The target is an AroM family protein.

Target sequence: MKVGFVTIGQSPRVDVVPEIMPILGEDVEVLECGALDGLTLDEIRALAPKEGEYLLVTRLRDGTQVKLSRDKIVKRLQKCIDKLEKEVGVIGILCTGEFPELKSNKLLIEPSLLLLKTVEAISVRKLGVIIPDKKQIELTKRKWRDVVEEIKVEAVSPYTGNEEDLRRAAESVKDCDLIVLDCIGYSMKAKAIVRAVTGKPILLPRTLMARIIRELAEVLEL

Starting binder sequence: MEMFRFRVIATHVDGKSRDELTVIVIPSELPEYSDIAFAAVLNGGNVTTFQLRINPRELSDEEIAAAIERGLRKRHKRYSEYEFVDASR

The predicted pose of the binder on its target:
């Protein structure tokens, strides 16, 4: 079975794809495409968010963190989708940003929608959300406002933050009913740290998306 | 993160052309999957990743290269010969 992943950053996402491949299955081959593939550093800098723009956080191939404007990269994501849909039956977006413009003639999985719909379905009253950057706090409150009665938002980058910062963020959201790590960049290790501090259920977008793809895989393997 | 990098010259079955592949082998960081690694194969702008049943931390570069070649032969039938020209960590 072939599965496509589109990152807002550079492919391959060696920090993401290897961690979730065991969930997808042993004989899965992953094809990747990145919105920043082939761009110079100067071209990437031109995609940075201005004040008020929808801020996204990703990493480059060398591991450095960069910030992007959602609106400046969405057409590049579509180009990746158009490329991969010729070879795969399912495409996952490696970002929890909101991209209503994206389309495919194959199954397209957006973890932003998976997170929102999952939380809505399990009737969470007080939600904790951990996000990469404090400049995303107001955006995050808007994203979740119609899904839960109460929200707490804490910022710790999955790329530049350390474990002690993550533990402090987890302490701050410990009184919530459920916690979302609202970025594809958070790992299973980050989930384990937050669970150890809070004792609460944790949604991790990278693994949630992989499990949905696995659920669908029996039909796609025809 | 621990990575094992290889540069590979893959010759097409017709003998007329060659692709230069970069292969990044990433061991699983999960203890229950210590015998599993992942080969990310970059060929120009194309990226594919597949699983290897190895723990590269316990292997020589030559043993890892042999596992890469076996994985490539299983998945990419267009190549007949592989030359591993560089390895680094």
């Amino acid at each position: 079975m072939k599965v496509g992943f589109v990152t807002i950053g550079q492919s391959p996402r060696v920090d993401v794809v290897p961690e979730i491949m065991p969930i997808l299955g042993e004989d899965v081959e992953v094809l990747e495409c990145g919105a920043l593939d082939g761009l110079t550093l100067d071209e990437i800098r031109a995609l940075a968010p201005k004040e008020g723009e929808y801020l996204l956080v990703t990493r480059l191939r060398d591991g450095t963190q960069v910030k992007l404007s959602r609106d400046k990269i969405v057409k590049r994501l579509q180009k990746c989708i158009d490329k991969l849909e010729k070879e795969v039956g399912v495409i996952g977006i490696l970002c929890t940003g909101e991209f209503p413009e994206l389309k495919s003639n194959k199954l397209l999985i957006e973890p932003s929608l998976l997170l929102l719909k999952t939380v809505e379905a399990i009737s969470v009253r007080k939600l904790g959300v951990i996000i990469p950057d404090k400049k995303q706090i107001e955006l995050t409150k808007r994203k979740w406002r119609d899904v839960v009665e109460e929200i707490k938002v804490e910022a710790v980058s999955p790329y530049t933050g350390n474990e002690e910062d993550l533990r402090r963020a987890a302490e701050s959201v410990k009184d919530c009913d459920l916690i979302v790590l609202d970025c594809i960049g958070y790992s299973m290790k980050a989930k384990a740290i937050v669970r150890a501090v809070t004792g609460k259920p944790i949604l991790l977008p990278r693994t949630l998306m992989a499990r949905i793809i696995r659920e669908l895989a029996e039909v796609l393997e025809l | 993160m621990e990575m094992f990098r290889f540069r590979v010259i893959a010759t097409h079955v017709d003998g007329k052309s060659r692709d230069e592949l970069t292969v990044i082998v990433i061991p699983s960081e999960l203890p229950e999957y210590s015998d599993i690694a992942f080969a990310a194969v970059l060929n120009g702008g194309n990226v594919t990743t597949f699983q290897l049943r190895i723990n590269p931390r316990e292997l020589s570069d030559e043993e890892i290269a042999a596992a890469i070649e076996r994985g490539l032969r299983k998945r990419h039938k267009r190549y007949s010969e592989y030359e591993f020209v560089d390895a680094s960590r």

Nothing here is measured in the lab: the structures and the effect of every substitution are computed predictions.

## Mutant 1: Thr48→Ser

Thr48→Ser improves predicted binding. On the binder's fourth strand, threonine rests against the target's Glu29 and Leu31, whereas serine hydrogen-bonds to Glu29. Without the methyl group, the hydroxyl may turn more easily toward the carboxylate. This mutant becomes the parent sequence, the baseline for further comparison.

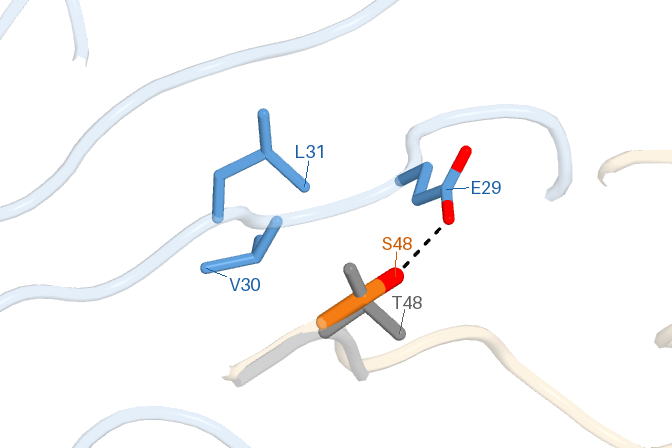
Thr48→Ser beside Glu29, Val30 and Leu31, with the old side chain in gray, the new one in orange and these target residues in blue. Here and below, any dashes link polar atoms that lie close in one sampled model; the text goes by what most predictions agree on, which may be fewer bonds.

## Mutant 2: Phe50→Asp

The predicted effect of Phe50→Asp is strongly negative, so Phe50 stays. This fourth-strand ring only grazes the target's Met21, Val28 and Glu29, and aspartate still brushes the first two. Such faint contacts hardly explain the drop; an acid near Glu29, or a less stable strand, may be responsible.

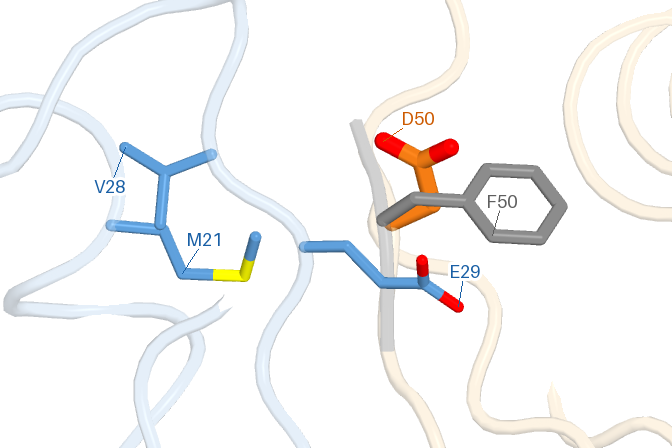
Phe50→Asp near the target's Met21, Val28 and Glu29.

## Mutant 3: Phe38→Tyr/Phe50→Trp/Gln51→Asn

Phe38→Tyr/Phe50→Trp/Gln51→Asn ranks far lower and is set aside. In the parent sequence, Phe38 on the third strand covers the target's helical Pro18, Met21 and Pro22, while binder Gln51 lies against target Glu26. The mutant cannot be placed reliably on the target, so its contacts are unknown, and no single substitution can be blamed.

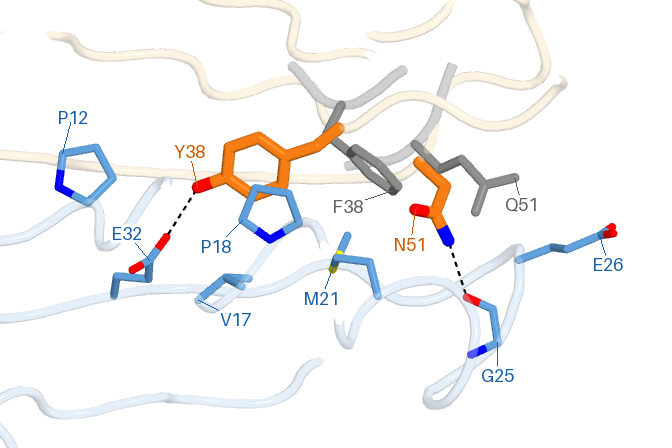
Phe38→Tyr and Gln51→Asn, with target residues including Pro18, Met21 and Glu26.

## Mutant 4: Gln51→Asn

On its own, Gln51→Asn reduces predicted binding and is not kept. This fourth-strand residue trades packing against the target's Glu26 for a hydrogen bond to its backbone, and binder Thr49 loses contact with target Val17. The new bond apparently does not repay the lost packing.

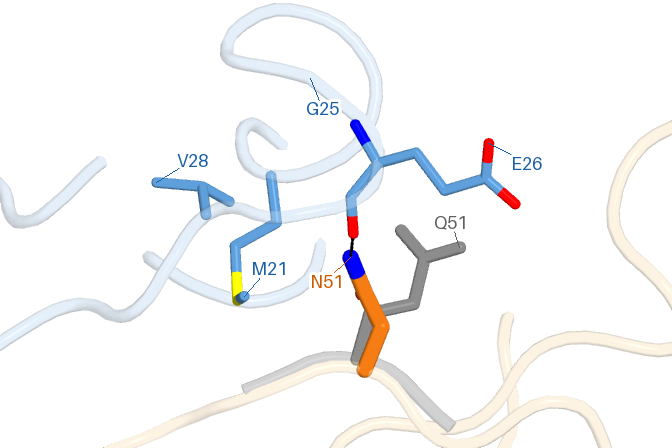
Gln51→Asn among the target's Met21, Gly25, Glu26 and Val28.

## Mutant 5: Asn46→Asp/Val47→Ser/Ser48→Trp

Asn46→Asp/Val47→Ser/Ser48→Trp is computed to be highly unfavorable, and the parent sequence stands. Asp46 turns a hydrogen bond with target Lys83 into a salt bridge. Ser47 keeps the backbone bond to target Glu32 and the contact with Pro12, and hydrogen-bonds to target Ser11, but no longer packs against Glu32. Trp48 gives up the bond to target Glu29 and leans on Leu31.

Binder Thr49 also gains a hydrogen bond to target Glu32, so added polar contacts are no guarantee of a better prediction. Losing a strand-favoring valine could matter, although the three effects cannot be separated.

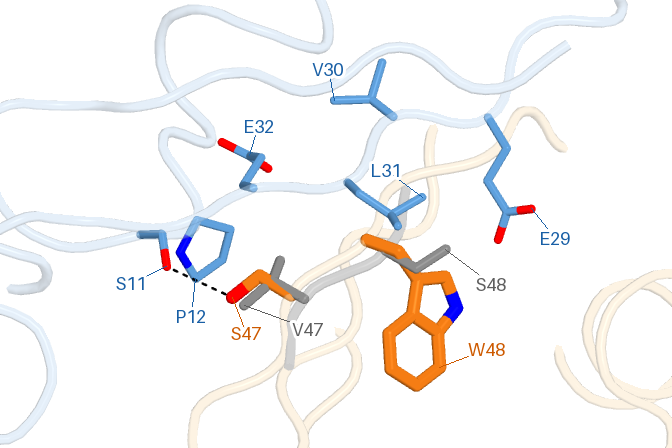
Val47→Ser and Ser48→Trp facing the target's Ser11, Pro12 and Glu29 through Glu32.

## Mutant 6: Val47→Leu

Val47→Leu sharply reduces predicted binding and is dropped. Valine fits against the target's Pro12 and Glu32 while its backbone pairs with Glu32, joining the binder's fourth strand to a target strand. With leucine, no dependable binding arrangement emerges. The site probably suits a compact, β-branched side chain better than a longer one.

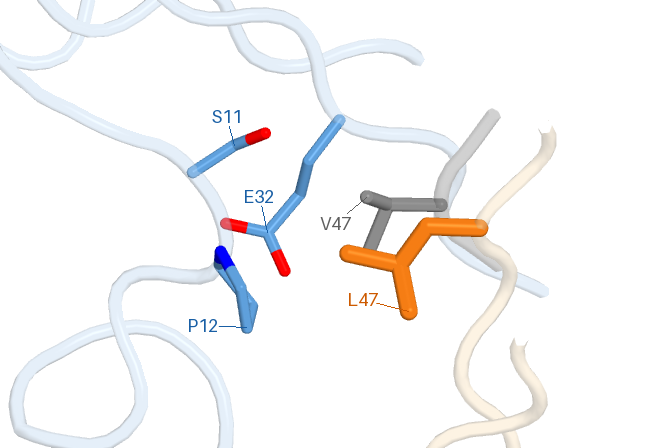
Val47→Leu next to the target's Ser11, Pro12 and Glu32.

## Mutant 7: Leu42→Glu

Leu42→Glu ranks lower, so leucine remains. This third-strand position exchanges a nonpolar contact with the target's Pro12 for a salt bridge to its Arg61. Covering the proline ring seems to be worth more than an ion pair that must compete with water.

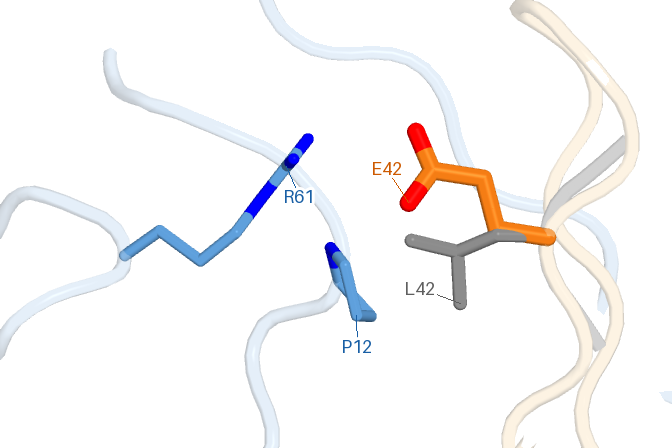
Leu42→Glu with the target's Pro12 and Arg61.

## Mutant 8: Val47→Lys

Val47→Lys has a large negative predicted effect and is discarded. Lysine preserves the backbone bond to target Glu32, lies along the target's Ser11 and Pro12, and forms a salt bridge with its Asp37. It also brings a positive charge close to target Arg61. That repulsion may add to the cost of replacing valine's compact shape.

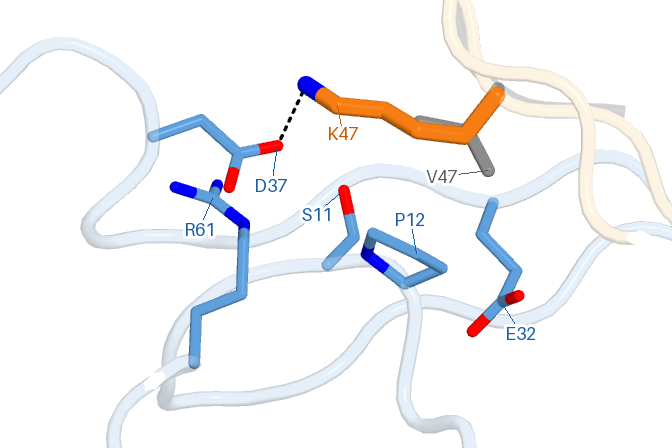
Val47→Lys amid the target's Ser11, Pro12, Glu32, Asp37 and Arg61.

## Mutant 9: Tyr33→Val

With Tyr33→Val, predicted binding is essentially unchanged. Tyrosine reaches from a binder loop to the target's Pro22, while valine makes no lasting contact, suggesting that this interaction contributes little. The parent sequence keeps Tyr33.

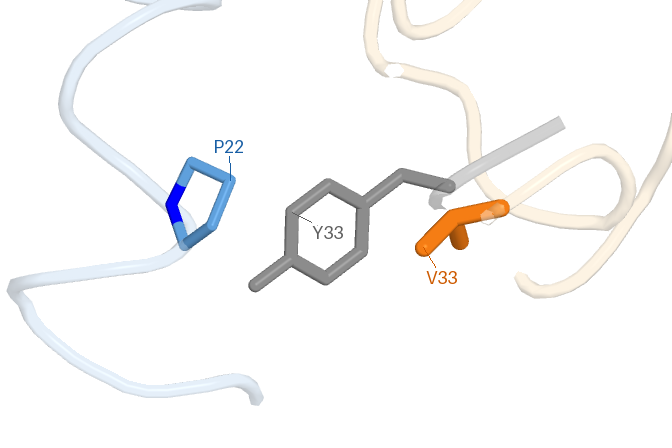
Tyr33→Val and the target's Pro22.

## Mutant 10: Ala40→Val

Ala40→Val is computed to be favorable and joins the parent sequence. Alanine on the third strand has no consistent contact with the target, but valine reaches its Pro12. The added nonpolar surface, perhaps helped by valine's preference for strands, appears to outweigh a lost contact between binder Ile26 and target Pro18.

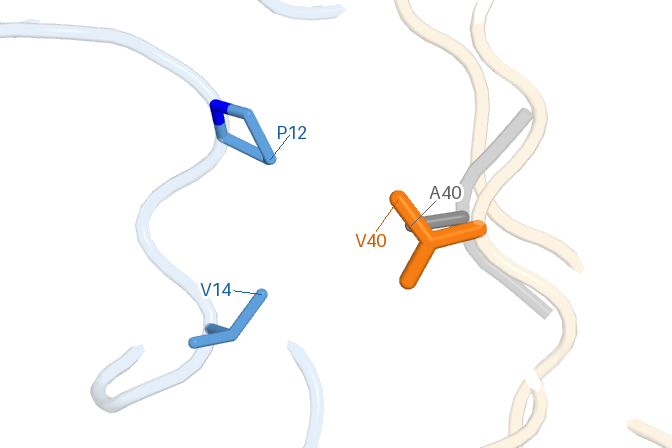
Ala40→Val near the target's Pro12 and Val14.

## Mutant 11: Ser28→Gln/Phe38→Ser/Gln51→Ile

The predicted effect of Ser28→Gln/Phe38→Ser/Gln51→Ile is positive, and all three are carried forward. Where the binder's loop residue Ser28 has no stable partner, glutamine hydrogen-bonds to the backbone of target Pro18 and rests on Pro22. Ser38 retains only target Pro18 from phenylalanine's contacts, while Ile51 keeps target Glu26 and adds Met21.

Elsewhere, binder Ile26 regains target Pro18, binder Met1 picks up target Asp15, and binder Ser48 loses a contact with target Leu31. Gln28 and Ile51 may take over the helix surface that the phenyl ring vacates, but the gain can only be assigned to the set.

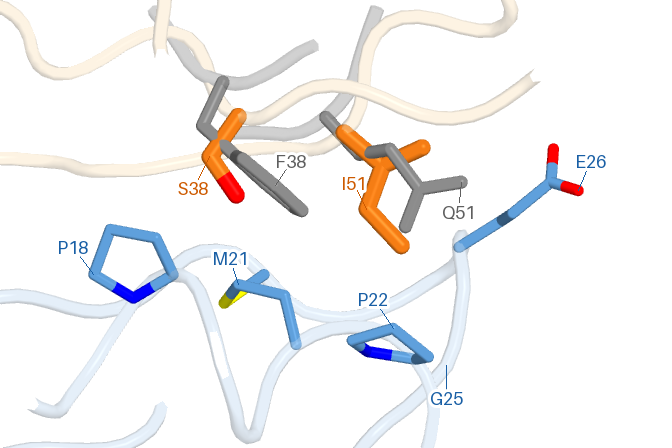
Gln51→Ile and Phe38→Ser alongside the target's Pro18, Met21, Pro22, Gly25 and Glu26.

## Mutant 12: Gln28→Asn

Gln28→Asn ranks about level with the parent sequence, which retains glutamine. The shorter amide loses the bond to target Pro18 and only skims that residue, Glu19 and Pro22. Glutamine's hydrogen bond and closer packing therefore look dispensable here.

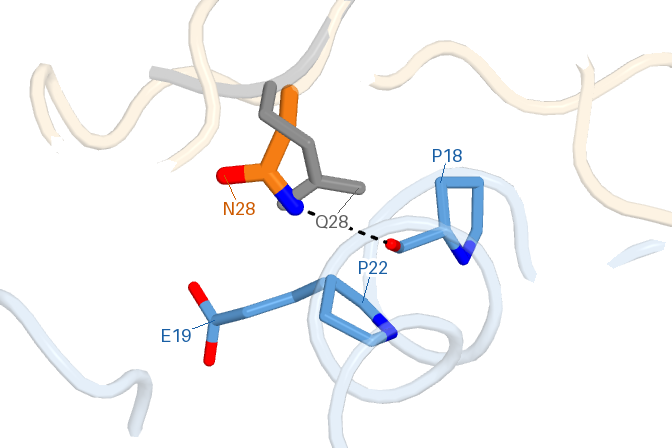
Gln28→Asn by the target's Pro18, Glu19 and Pro22.

## Mutant 13: Ile26→Trp/Gln28→Tyr/Ile51→Asn

Predicted binding is greatly reduced by Ile26→Trp/Gln28→Tyr/Ile51→Asn, and none is kept. On the second strand, Trp26 meets the target's Val14 and Pro18, as isoleucine does. Tyr28 lies on target Glu19 and Pro22 without the backbone bond. Asn51 keeps target Met21 but swaps Glu26 packing for a bond to the Gly25 backbone.

The binder's Met1 and Met3 both lose target Val14, and Met1 also loses target Asp15. The bulky tryptophan might displace the binder's N-terminus, though asparagine at 51 is already unfavorable in mutant 4 and may share the cost.

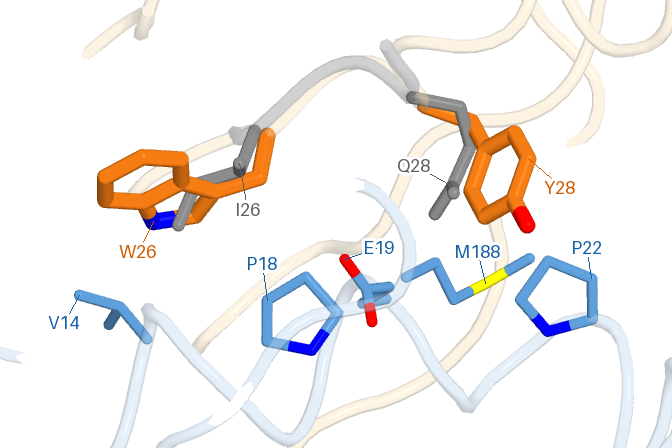
Gln28→Tyr and Ile26→Trp with the target's Val14, Pro18, Glu19, Pro22 and Met188.

## Mutant 14: Gln28→Ile

Gln28→Ile is computed to be unfavorable, so glutamine stays. Isoleucine still touches target Pro22 but cannot hydrogen-bond to Pro18. Binder Ser38 now bonds to that backbone, and the binder's Arg53 and Arg75 gain contacts with target Glu26. Since asparagine loses the same bond without penalty, the contacts do not explain the decline; a branched, nonpolar residue may simply suit this loop poorly.

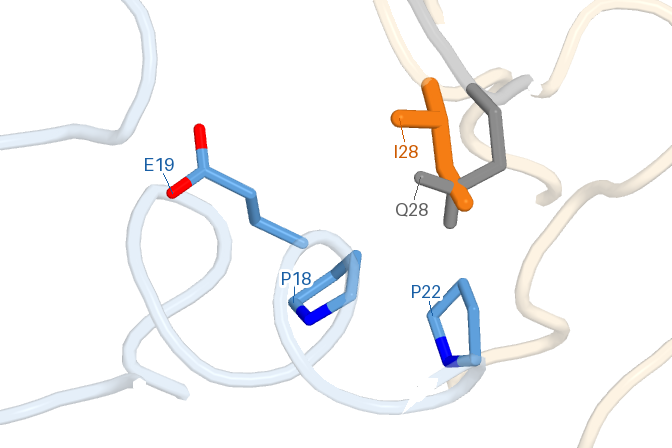
Gln28→Ile opposite the target's Pro18, Glu19 and Pro22.

## Mutant 15: Arg53→Lys

Arg53→Lys leaves predicted binding about the same and is not adopted. Both side chains form a salt bridge from this binder loop to the target's Glu26, and lysine also lies against it. The positive charge probably matters more than the group carrying it.

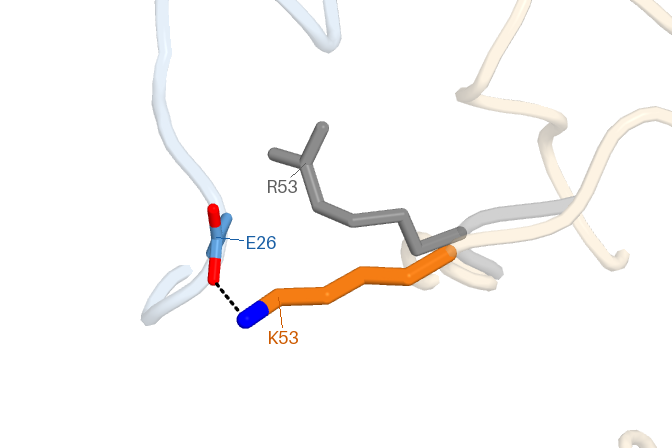
Arg53→Lys beside the target's Glu26.

## Mutant 16: Met1→Gln

The predicted effect of Met1→Gln is neutral, and methionine remains. Its packing against the target's Val14 and Asp15 gives way to a hydrogen bond with the Val14 backbone, while binder Arg75 gains one to the backbone of target Glu26. Either these changes balance or the terminal residue counts for little.

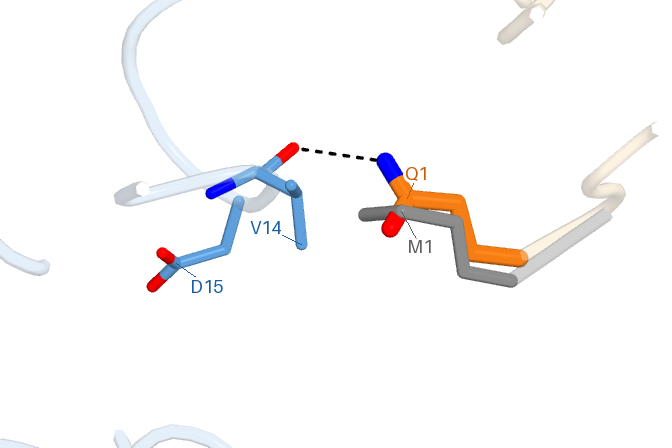
Met1→Gln near the target's Val14 and Asp15.

## Mutant 17: Ser48→Phe

Ser48→Phe ranks roughly even with the parent sequence, so serine is retained. The ring replaces the hydrogen bond to target Glu29 with packing across Glu29 and Leu31. A broad nonpolar contact may compensate for that bond in a way that threonine's smaller one does not.

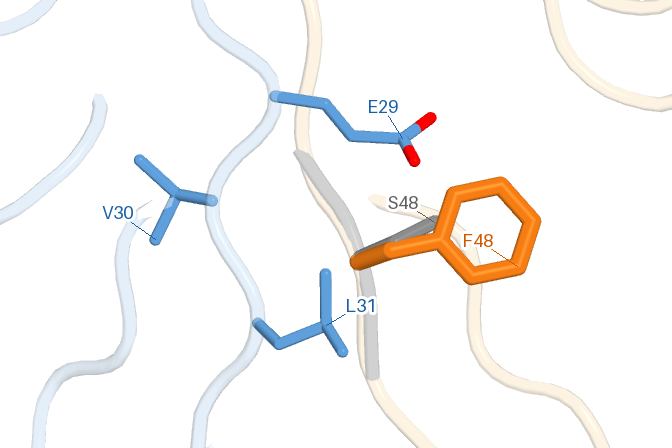
Ser48→Phe over the target's Glu29, Val30 and Leu31.

## What the predictions favor

The best design overall is mutant 11, which carries Ser28→Gln/Phe38→Ser/Ala40→Val/Thr48→Ser/Gln51→Ile relative to the start. It ranks far higher than the starting binder, and its interface is predicted with confidence.

Final binder sequence: MEMFRFRVIATHVDGKSRDELTVIVIPQELPEYSDIASAVVLNGGNVSTFILRINPRELSDEEIAAAIERGLRKRHKRYSEYEFVDASR

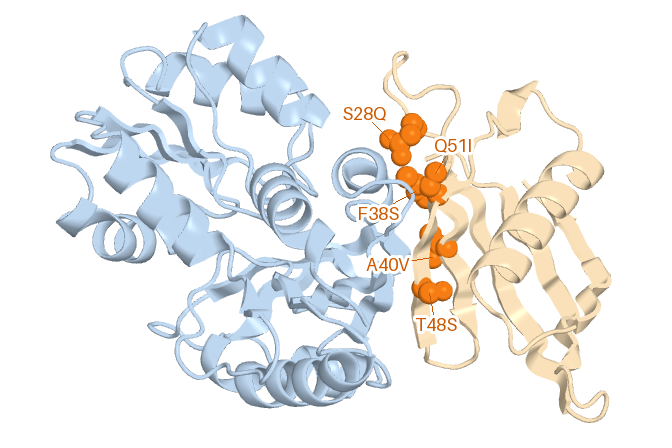
The whole final complex, with the target in pale blue, the binder in pale orange and side chains that differ from the start as orange spheres.

The predictions favor a binder strand paired with the target's, through backbone bonds from binder Val47 and Thr49 to target Glu32 and Val30, respectively. Valine is strongly preferred at 47 over leucine or lysine. Together with binder Val40 and Leu42, it gives target Pro12 a nonpolar cover.

Along the target's Val14 loop and adjoining helix, the favored design packs with binder Ile26, Thr49 and Ile51, the last supported only in combination with Gln28 and Ser38. Binder position 28 takes either amide, and position 53 takes arginine or lysine opposite target Glu26. There is latitude at binder positions 1 and 33, and serine and phenylalanine serve about equally at 48.

The predictions disfavor aspartate at binder position 50, glutamate at 42, asparagine at 51 and isoleucine at 28. Around target Pro12 especially, they favor keeping compact nonpolar packing over trading it for a salt bridge.